# Designing a minibinder against a bacterial DUF6869 domain-containing protein

The target, a DUF6869 domain-containing protein: MSERSTEIEAWAMAYIELYESGAPVNEKHALWWAAEQFMLPEDEAAAEKSWETILAIVARNPSGTVLSVLAAGPLEDLIHYFGPLFVSRIEQQARSDQTFRDLLGGVWESGQPDIWKRVAASRGPIW

The starting binder, 65 residues long: NREERVKAYKELLEAFKERIEKADSVEEKREIFHEAKQIYYKNAEDLDFSRLFLLFTIHFAKHIQ

Predicted starting complex, target first:
Amino acid sequence: MSERSTEIEAWAMAYIELYESGAPVNEKHALWWAAEQFMLPEDEAAAEKSWETILAIVARNPSGTVLSVLAAGPLEDLIHYFGPLFVSRIEQQARSDQTFRDLLGGVWESGQPDIWKRVAASRGPIW
Amino acid sequence: NREERVKAYKELLEAFKERIEKADSVEEKREIFHEAKQIYYKNAEDLDFSRLFLLFTIHFAKHIQ
């Protein structure tokens, strides 16, 4: 078990708990850091961690609220800022993972037009 | 000056929240959120705005449930 894998799973669990706990979701929540940590990946290394954590969150079958925030925030931002880095992996994940394919339906048009065309072709029903 | 910027950000996002709350369909709500998101991408390096926008995104996600 790697430190990185442990960090990714802890981040994913915190993100889900933040939204599913029933407590107010704002900057005073003890787990608010999990939402903030997705904000504005500074470089490709941060973007890779964000990608891994998005996948870890999806794998845990969280509520629709979590998936809605994940799609509209972290996943869309990743496509916007780092689309060329992830587009092929997005396509591959969508082919093999129906939850991820459905999640893409919540992502809004963003980023480079040619990258977005490929993302849009991979998604399920738009919601 | 920071206080003025934050107040302006809050007023802007409250106006978008009201438009989303009044919209009659999920498609219209999505379009309004997308309009706001374009402003976010132009200002995302300002962490005060980004944190406020995160709260706005949470509001939006609850409204389309």

The site is mostly helical, and the binder meets it with two helices. Helix 2 faces the target's A72, the acidic pair E76 and D77, and the rings of H80, Y81, W108 and W127. Helix 3 runs from the target's E36 and M39, past W32, V25 and Y19, to T65, S68 and V69.

All structures and binding effects described here are computed predictions rather than measurements. Each step makes one substitution in the running best, initially the starting binder, and is judged against it.

## Helix 3 and the neighboring face of helix 2

Step 1 is I58Y. On binder helix 3, I58 rests against the target's Y19, V25 and W32. The substitution is predicted to be strongly favorable for binding, and it is carried forward. The tyrosine keeps Y19 and V25 and trades W32 for the target's T65, while binder S50 and L54 gain contact with target M39. The larger ring probably spans this patch better and may help seat the start of the helix.

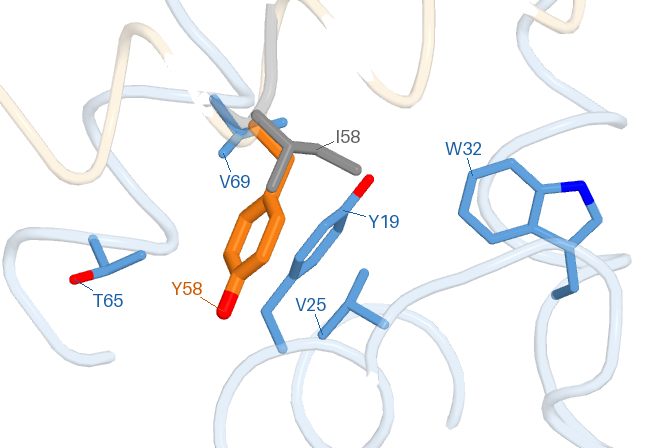
I58Y with target Y19, V25, W32 and T65, showing the old side chain in gray, the new one in orange and the target's residues in blue. Dashes in these pictures mark polar contacts in a single prediction; the discussion ignores those that don't recur across predictions.

Step 2, S50N, replaces the helix 3 serine that now touches target M39. Swapped into the running best, it severely impairs modelled binding, so serine stays. Asparagine still reaches M39, but far along the helix, binder I64 loses target W127. A larger side chain here may disturb how the helix lies.

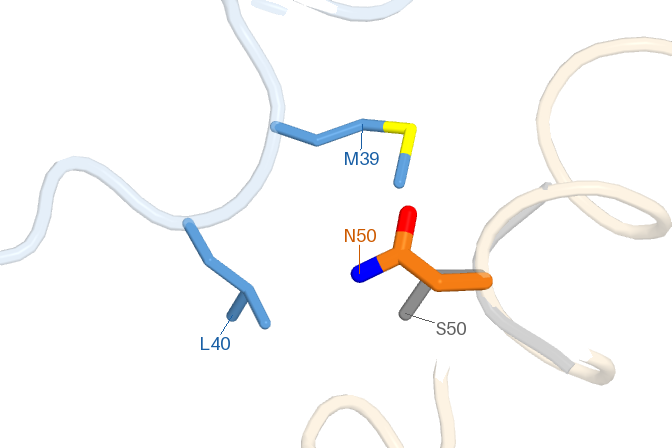
S50N beside target M39 and L40.

Step 3 is H34M, on helix 2, where the histidine lies against target W108 and hydrogen-bonds to it. The variant is predicted to be a worse binder than the running best and is dropped. Methionine touches W108 and target E76 but makes no hydrogen bond. A flexible, nonpolar chain seems a poor substitute for a flat, polar ring beside this tryptophan.

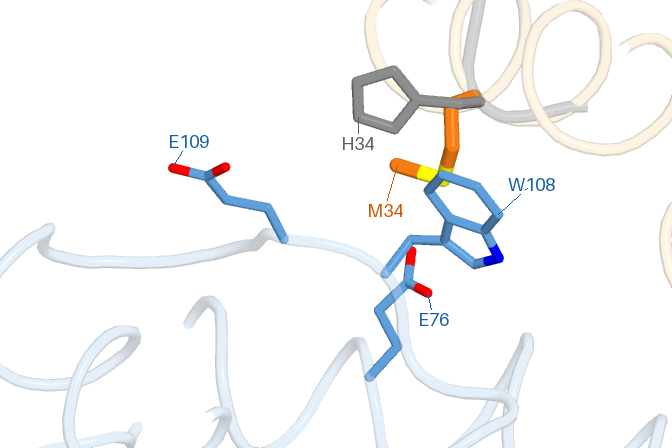
H34M among target E76, W108 and E109.

Step 4, A61R, changes a helix 3 alanine that sits against target S68 and V69. Should the binder carry it, its affinity is expected to fall sharply, so alanine remains. Arginine hydrogen-bonds to the backbone of target S68 and G106 and touches S68 and A72. However, binder F33 and F60 lose A72, and binder I64 loses target W127. The long side chain likely wedges the surfaces apart, costing more than its hydrogen bonds return.

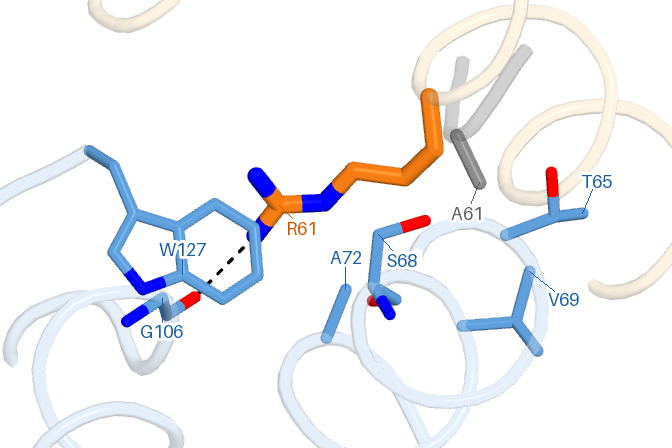
A61R with target S68, V69, A72, G106 and W127.

Step 5 is Y40W, at a helix 2 tyrosine that only grazes target D77. Predicted binding afterward is on par with that of the running best, which keeps Y40. Tryptophan makes fuller contact with D77, binder K37 settles against target E76, and binder K62 reaches target T65. Meanwhile binder Y41 loses its hydrogen bond to E76, so the gains and the loss may cancel.

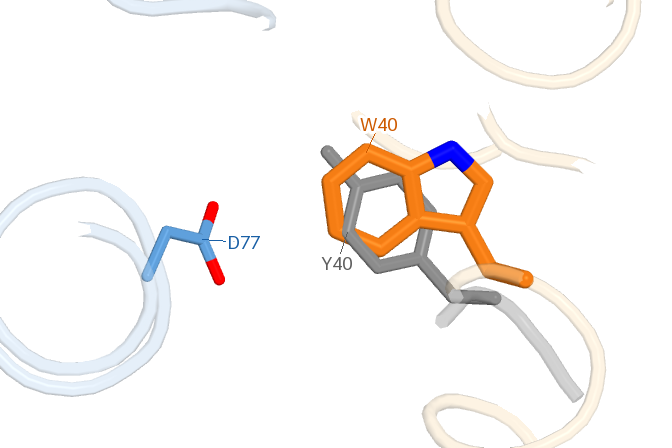
Y40W next to target D77.

Step 6, L55F, alters a helix 3 leucine lying on target N26 and W32. Computed affinity after it stands below that of the running best, and leucine is retained. Phenylalanine keeps N26 but exchanges W32 for target V25. The branched leucine probably fits the tryptophan's surface better than a rigid ring does.

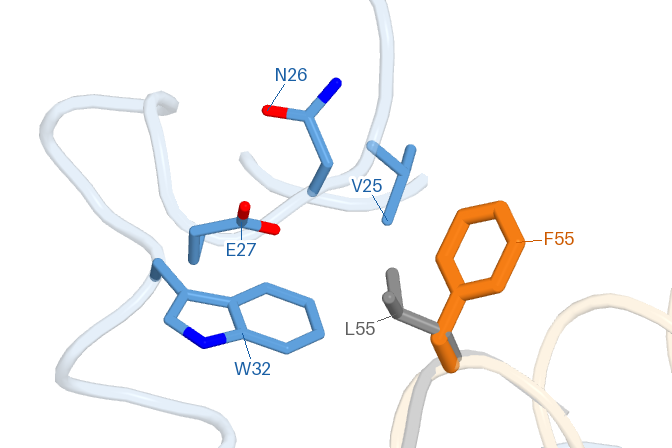
L55F with target V25, N26, E27 and W32.

## The tryptophan loops and the acidic side chains

Step 7 is R30G. On helix 2, R30 leans on target W108 and W127 and hydrogen-bonds to the backbone of W127. The substitution is predicted to be favorable for binding and joins I58Y in the running best. Glycine scarcely reaches W108, and binder Y41 loses its hydrogen bond to target E76. These contacts do not explain the gain, though a bulky arginine may be costly to accommodate here.

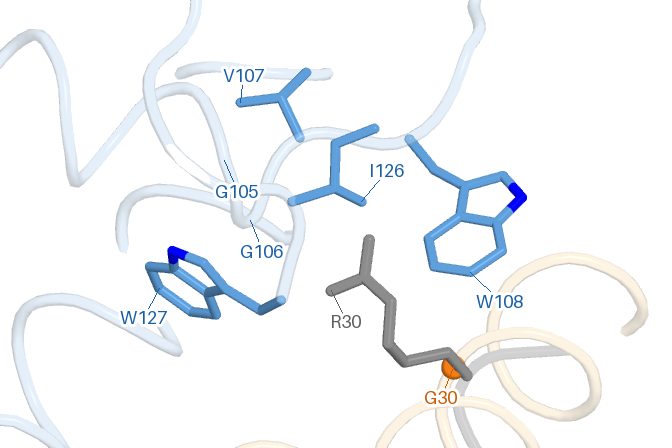
R30G near target G106, W108, I126 and W127.

Step 8, Y40L, returns to the binder tyrosine at the fringe of target D77. Introduced into the running best, it impairs predicted binding and is set aside. The leucine has no lasting contact with the target, although binder H34 gains a hydrogen bond to the backbone of target E109. Since tryptophan is tolerated, this position may prefer a large aromatic side chain.

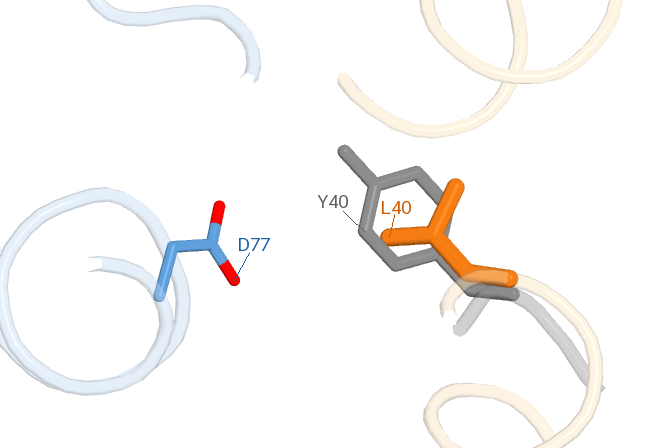
Y40L next to target D77.

Step 9 is R51L. Early in helix 3, R51 forms a salt bridge with target E36 and lies along target M39. The variant is modelled as a far worse binder than the running best, so arginine stays. Leucine touches both residues but cannot pair with the carboxylate, and binder I64 loses target S68. The missing charge pair is the likeliest cause.

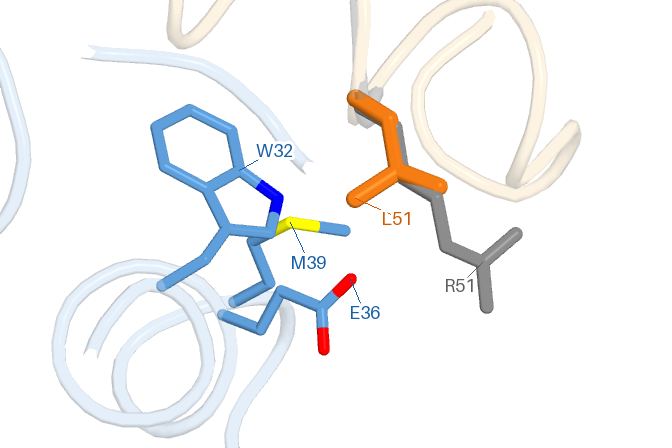
R51L with target W32, E36 and M39.

## Contacts around target M39, Y19 and W108

Step 10 applies S50N to a binder that now carries G30, with S50 still against target M39. With this substitution, affinity is expected to fall steeply, and it is not kept. Asparagine holds M39, but binder L54 loses target A35, and binder L55 loses target N26 and W32. The losses differ from those in step 2, yet again suggest an unsettled helix 3.

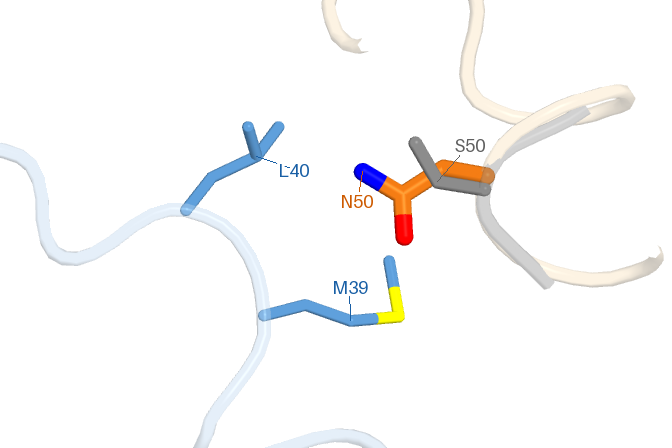
S50N alongside target M39 and L40.

Step 11, Y58P, replaces the helix 3 tyrosine that covers target Y19, V25 and T65. Modelled binding afterward is much worse than that of the running best, which keeps Y58. Proline touches only target V69, while binder S50 loses target M39 and binder T57 and F60 lose target A72. Proline lacks the backbone NH that a helix relies on, so it probably distorts the helix as well as removing the ring.

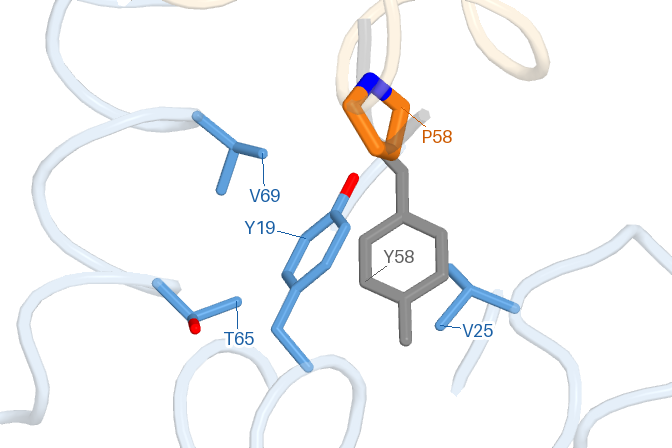
Y58P with target Y19, V25, T65 and V69.

Step 12 is H34Q, at the binder histidine that touches and hydrogen-bonds to target W108. Predicted affinity stands far below that of the running best, and histidine remains. Glutamine contacts W108 without the hydrogen bond, and binder I64 loses target S68 and W127. With methionine also falling short, the ring's shape appears to matter, and polarity alone seems insufficient.

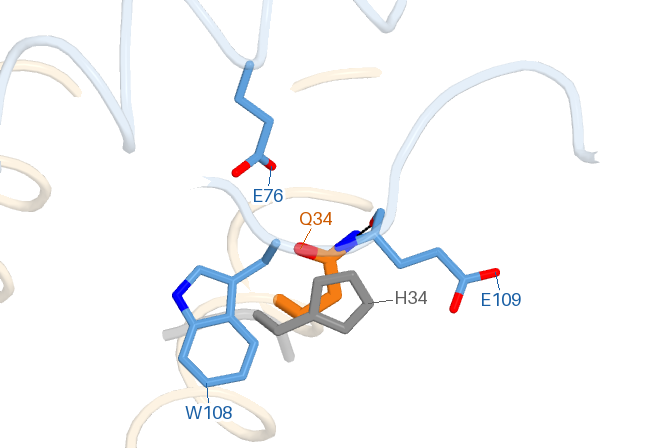
H34Q among target E76, W108 and E109.

## Target A72 and the two ends of helix 3

Step 13 is F33Y, at a helix 2 phenylalanine resting on target A72. It is computed to be favorable for binding and enters the running best. Tyrosine preserves that contact and adds a hydrogen bond to the backbone of A72. The gain plausibly comes from placing a hydroxyl within reach of a backbone partner without giving up the ring.

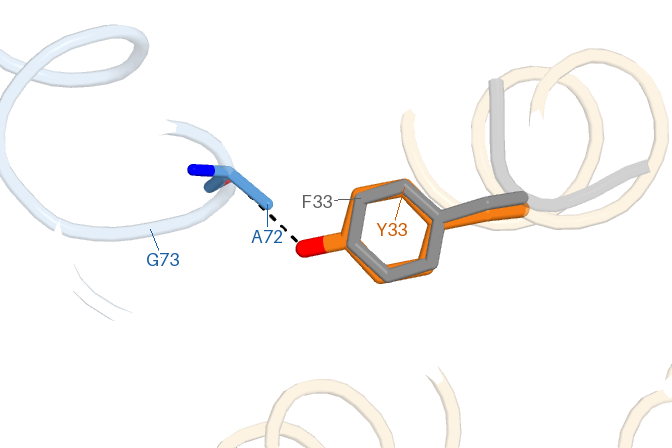
F33Y beside target A72 and G73.

Step 14 makes S50N with Y33 in place, the binder's serine again touching target M39. Swapped into this running best, it greatly impairs predicted binding and is discarded. Asparagine keeps M39 and no other contact changes, so the contacts offer no explanation. The same penalty in three backgrounds suggests a local preference for serine, more than any particular contact lost elsewhere.

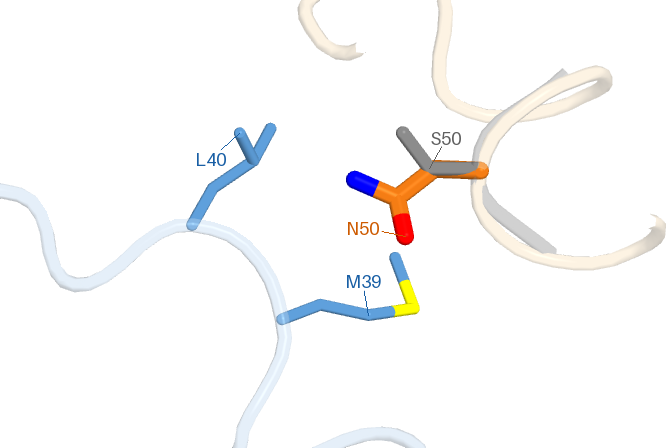
S50N with target M39 and L40.

Step 15, F60Y, changes the phenylalanine that meets target A72 from helix 3. The variant is predicted to be a better binder than the running best and takes its place. Tyrosine touches A72 as before, with no new hydrogen bond to the target. The contacts leave the gain unexplained, though a hydroxyl might suit a partly exposed ring edge.

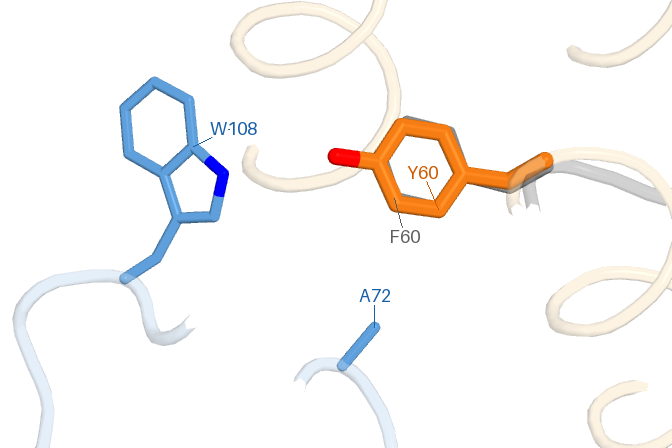
F60Y near target A72 and W108.

Step 16 is I64P. At the end of helix 3, I64 nestles against target S68 and W127. Should the binder carry proline here, its computed affinity drops a long way, so isoleucine stays. Proline keeps W127 but exchanges S68 for target G64. Binder L55, T57 and Y58 lose target W32, V69 and T65, respectively, which suggests that much of the helix shifts.

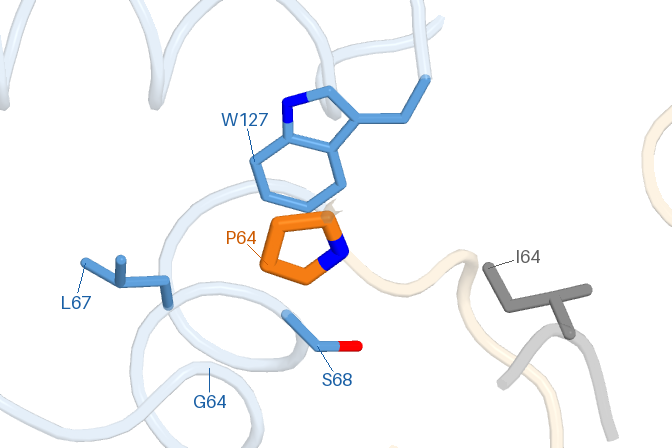
I64P with target G64, L67, S68 and W127, the old binder laid onto the new pose.

## Helix 2 from target Y81 to W108

Step 17, Y41V, replaces a binder tyrosine that hydrogen-bonds to target D77 and lies against D77, H80 and Y81. Predicted binding afterward is worse than that of the running best, which retains Y41. Valine merely brushes H80 and Y81. It is probably too short for this patch, and it has no hydroxyl to offer the aspartate.

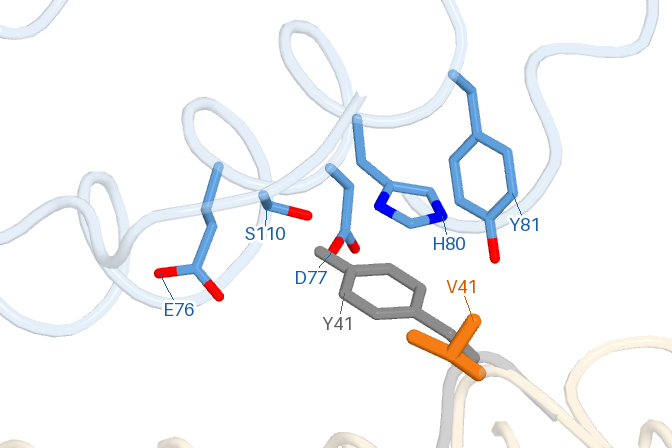
Y41V with target E76, D77, H80 and Y81.

Step 18 is H34E. In the running best, H34 lies against target W108. Modelled affinity after the substitution stands far below that of the running best, so it is not adopted. The variant cannot be placed reliably on the target, leaving its contacts unknown. Losing the ring may hurt as before, and a negative charge near target E76 and E109 could add repulsion.

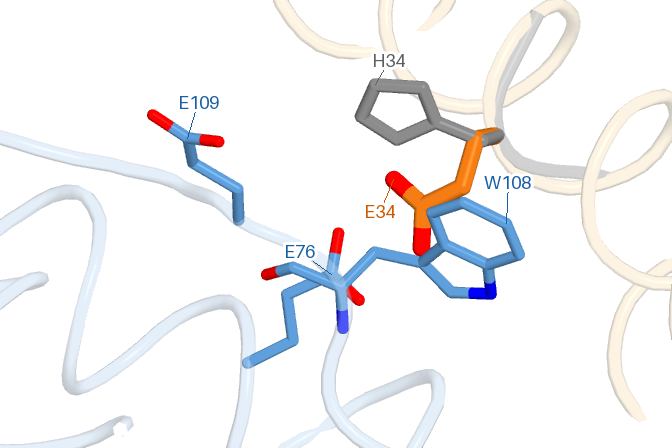
H34E laid onto the earlier design's pose, with target E76, W108 and E109.

Step 19, E31Q, removes the charge from a helix 2 glutamate that touches target W108. It is predicted to be neutral for binding, and E31 stays. Glutamine makes the same contact, so the charge appears to matter little here.

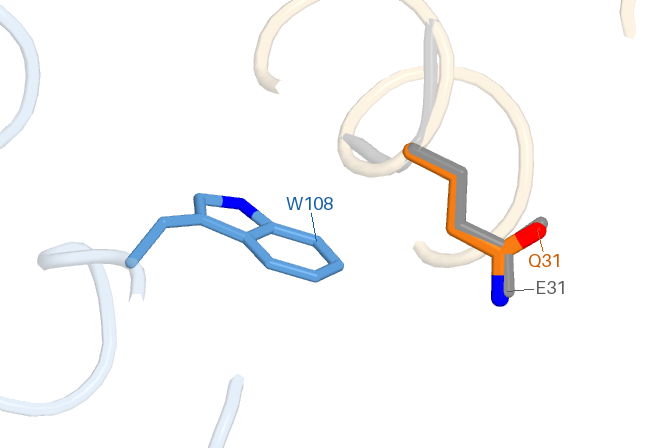
E31Q beside target W108.

## The whole interface

The best design overall carries R30G, F33Y, I58Y and F60Y. It is predicted to bind far better than the starting binder, and its interface is modelled with confidence.

Its sequence: NREERVKAYKELLEAFKERIEKADSVEEKGEIYHEAKQIYYKNAEDLDFSRLFLLFTYHYAKHIQ

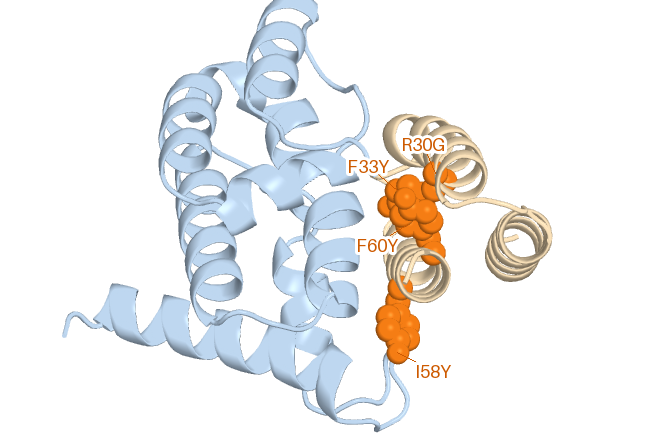
The final complex, with the target in pale blue, the binder in pale orange and the side chains that differ from the start as orange spheres.

On binder helix 2, the predictions favor tyrosine at 33 to hydrogen-bond with the backbone of target A72, histidine at 34 against target W108, and tyrosine at 41 to reach target D77, H80 and Y81. Binder K37 forms salt bridges with target E76 and D77, though no step tests it. Glycine is preferred to arginine at binder position 30, position 40 accepts tyrosine or tryptophan, and 31 accepts glutamate or glutamine.

On binder helix 3, they favor serine at 50 beside target M39, a positive arginine at 51 for target E36, and leucine at 55 against target W32. Tyrosine suits 58, the site of the largest gain, over target Y19, V25 and T65, and also suits 60, against target A72. A small alanine at 61 and isoleucine at 64 complete the fit around target S68.

The predictions disfavor proline at binder positions 58 and 64, the larger side chains tried at 50, 55 and 61, and the loss of the charge at 51 or of the rings at 34, 40 and 41. They favor a new hydrogen bond when the surrounding fit is preserved, as it is at position 33.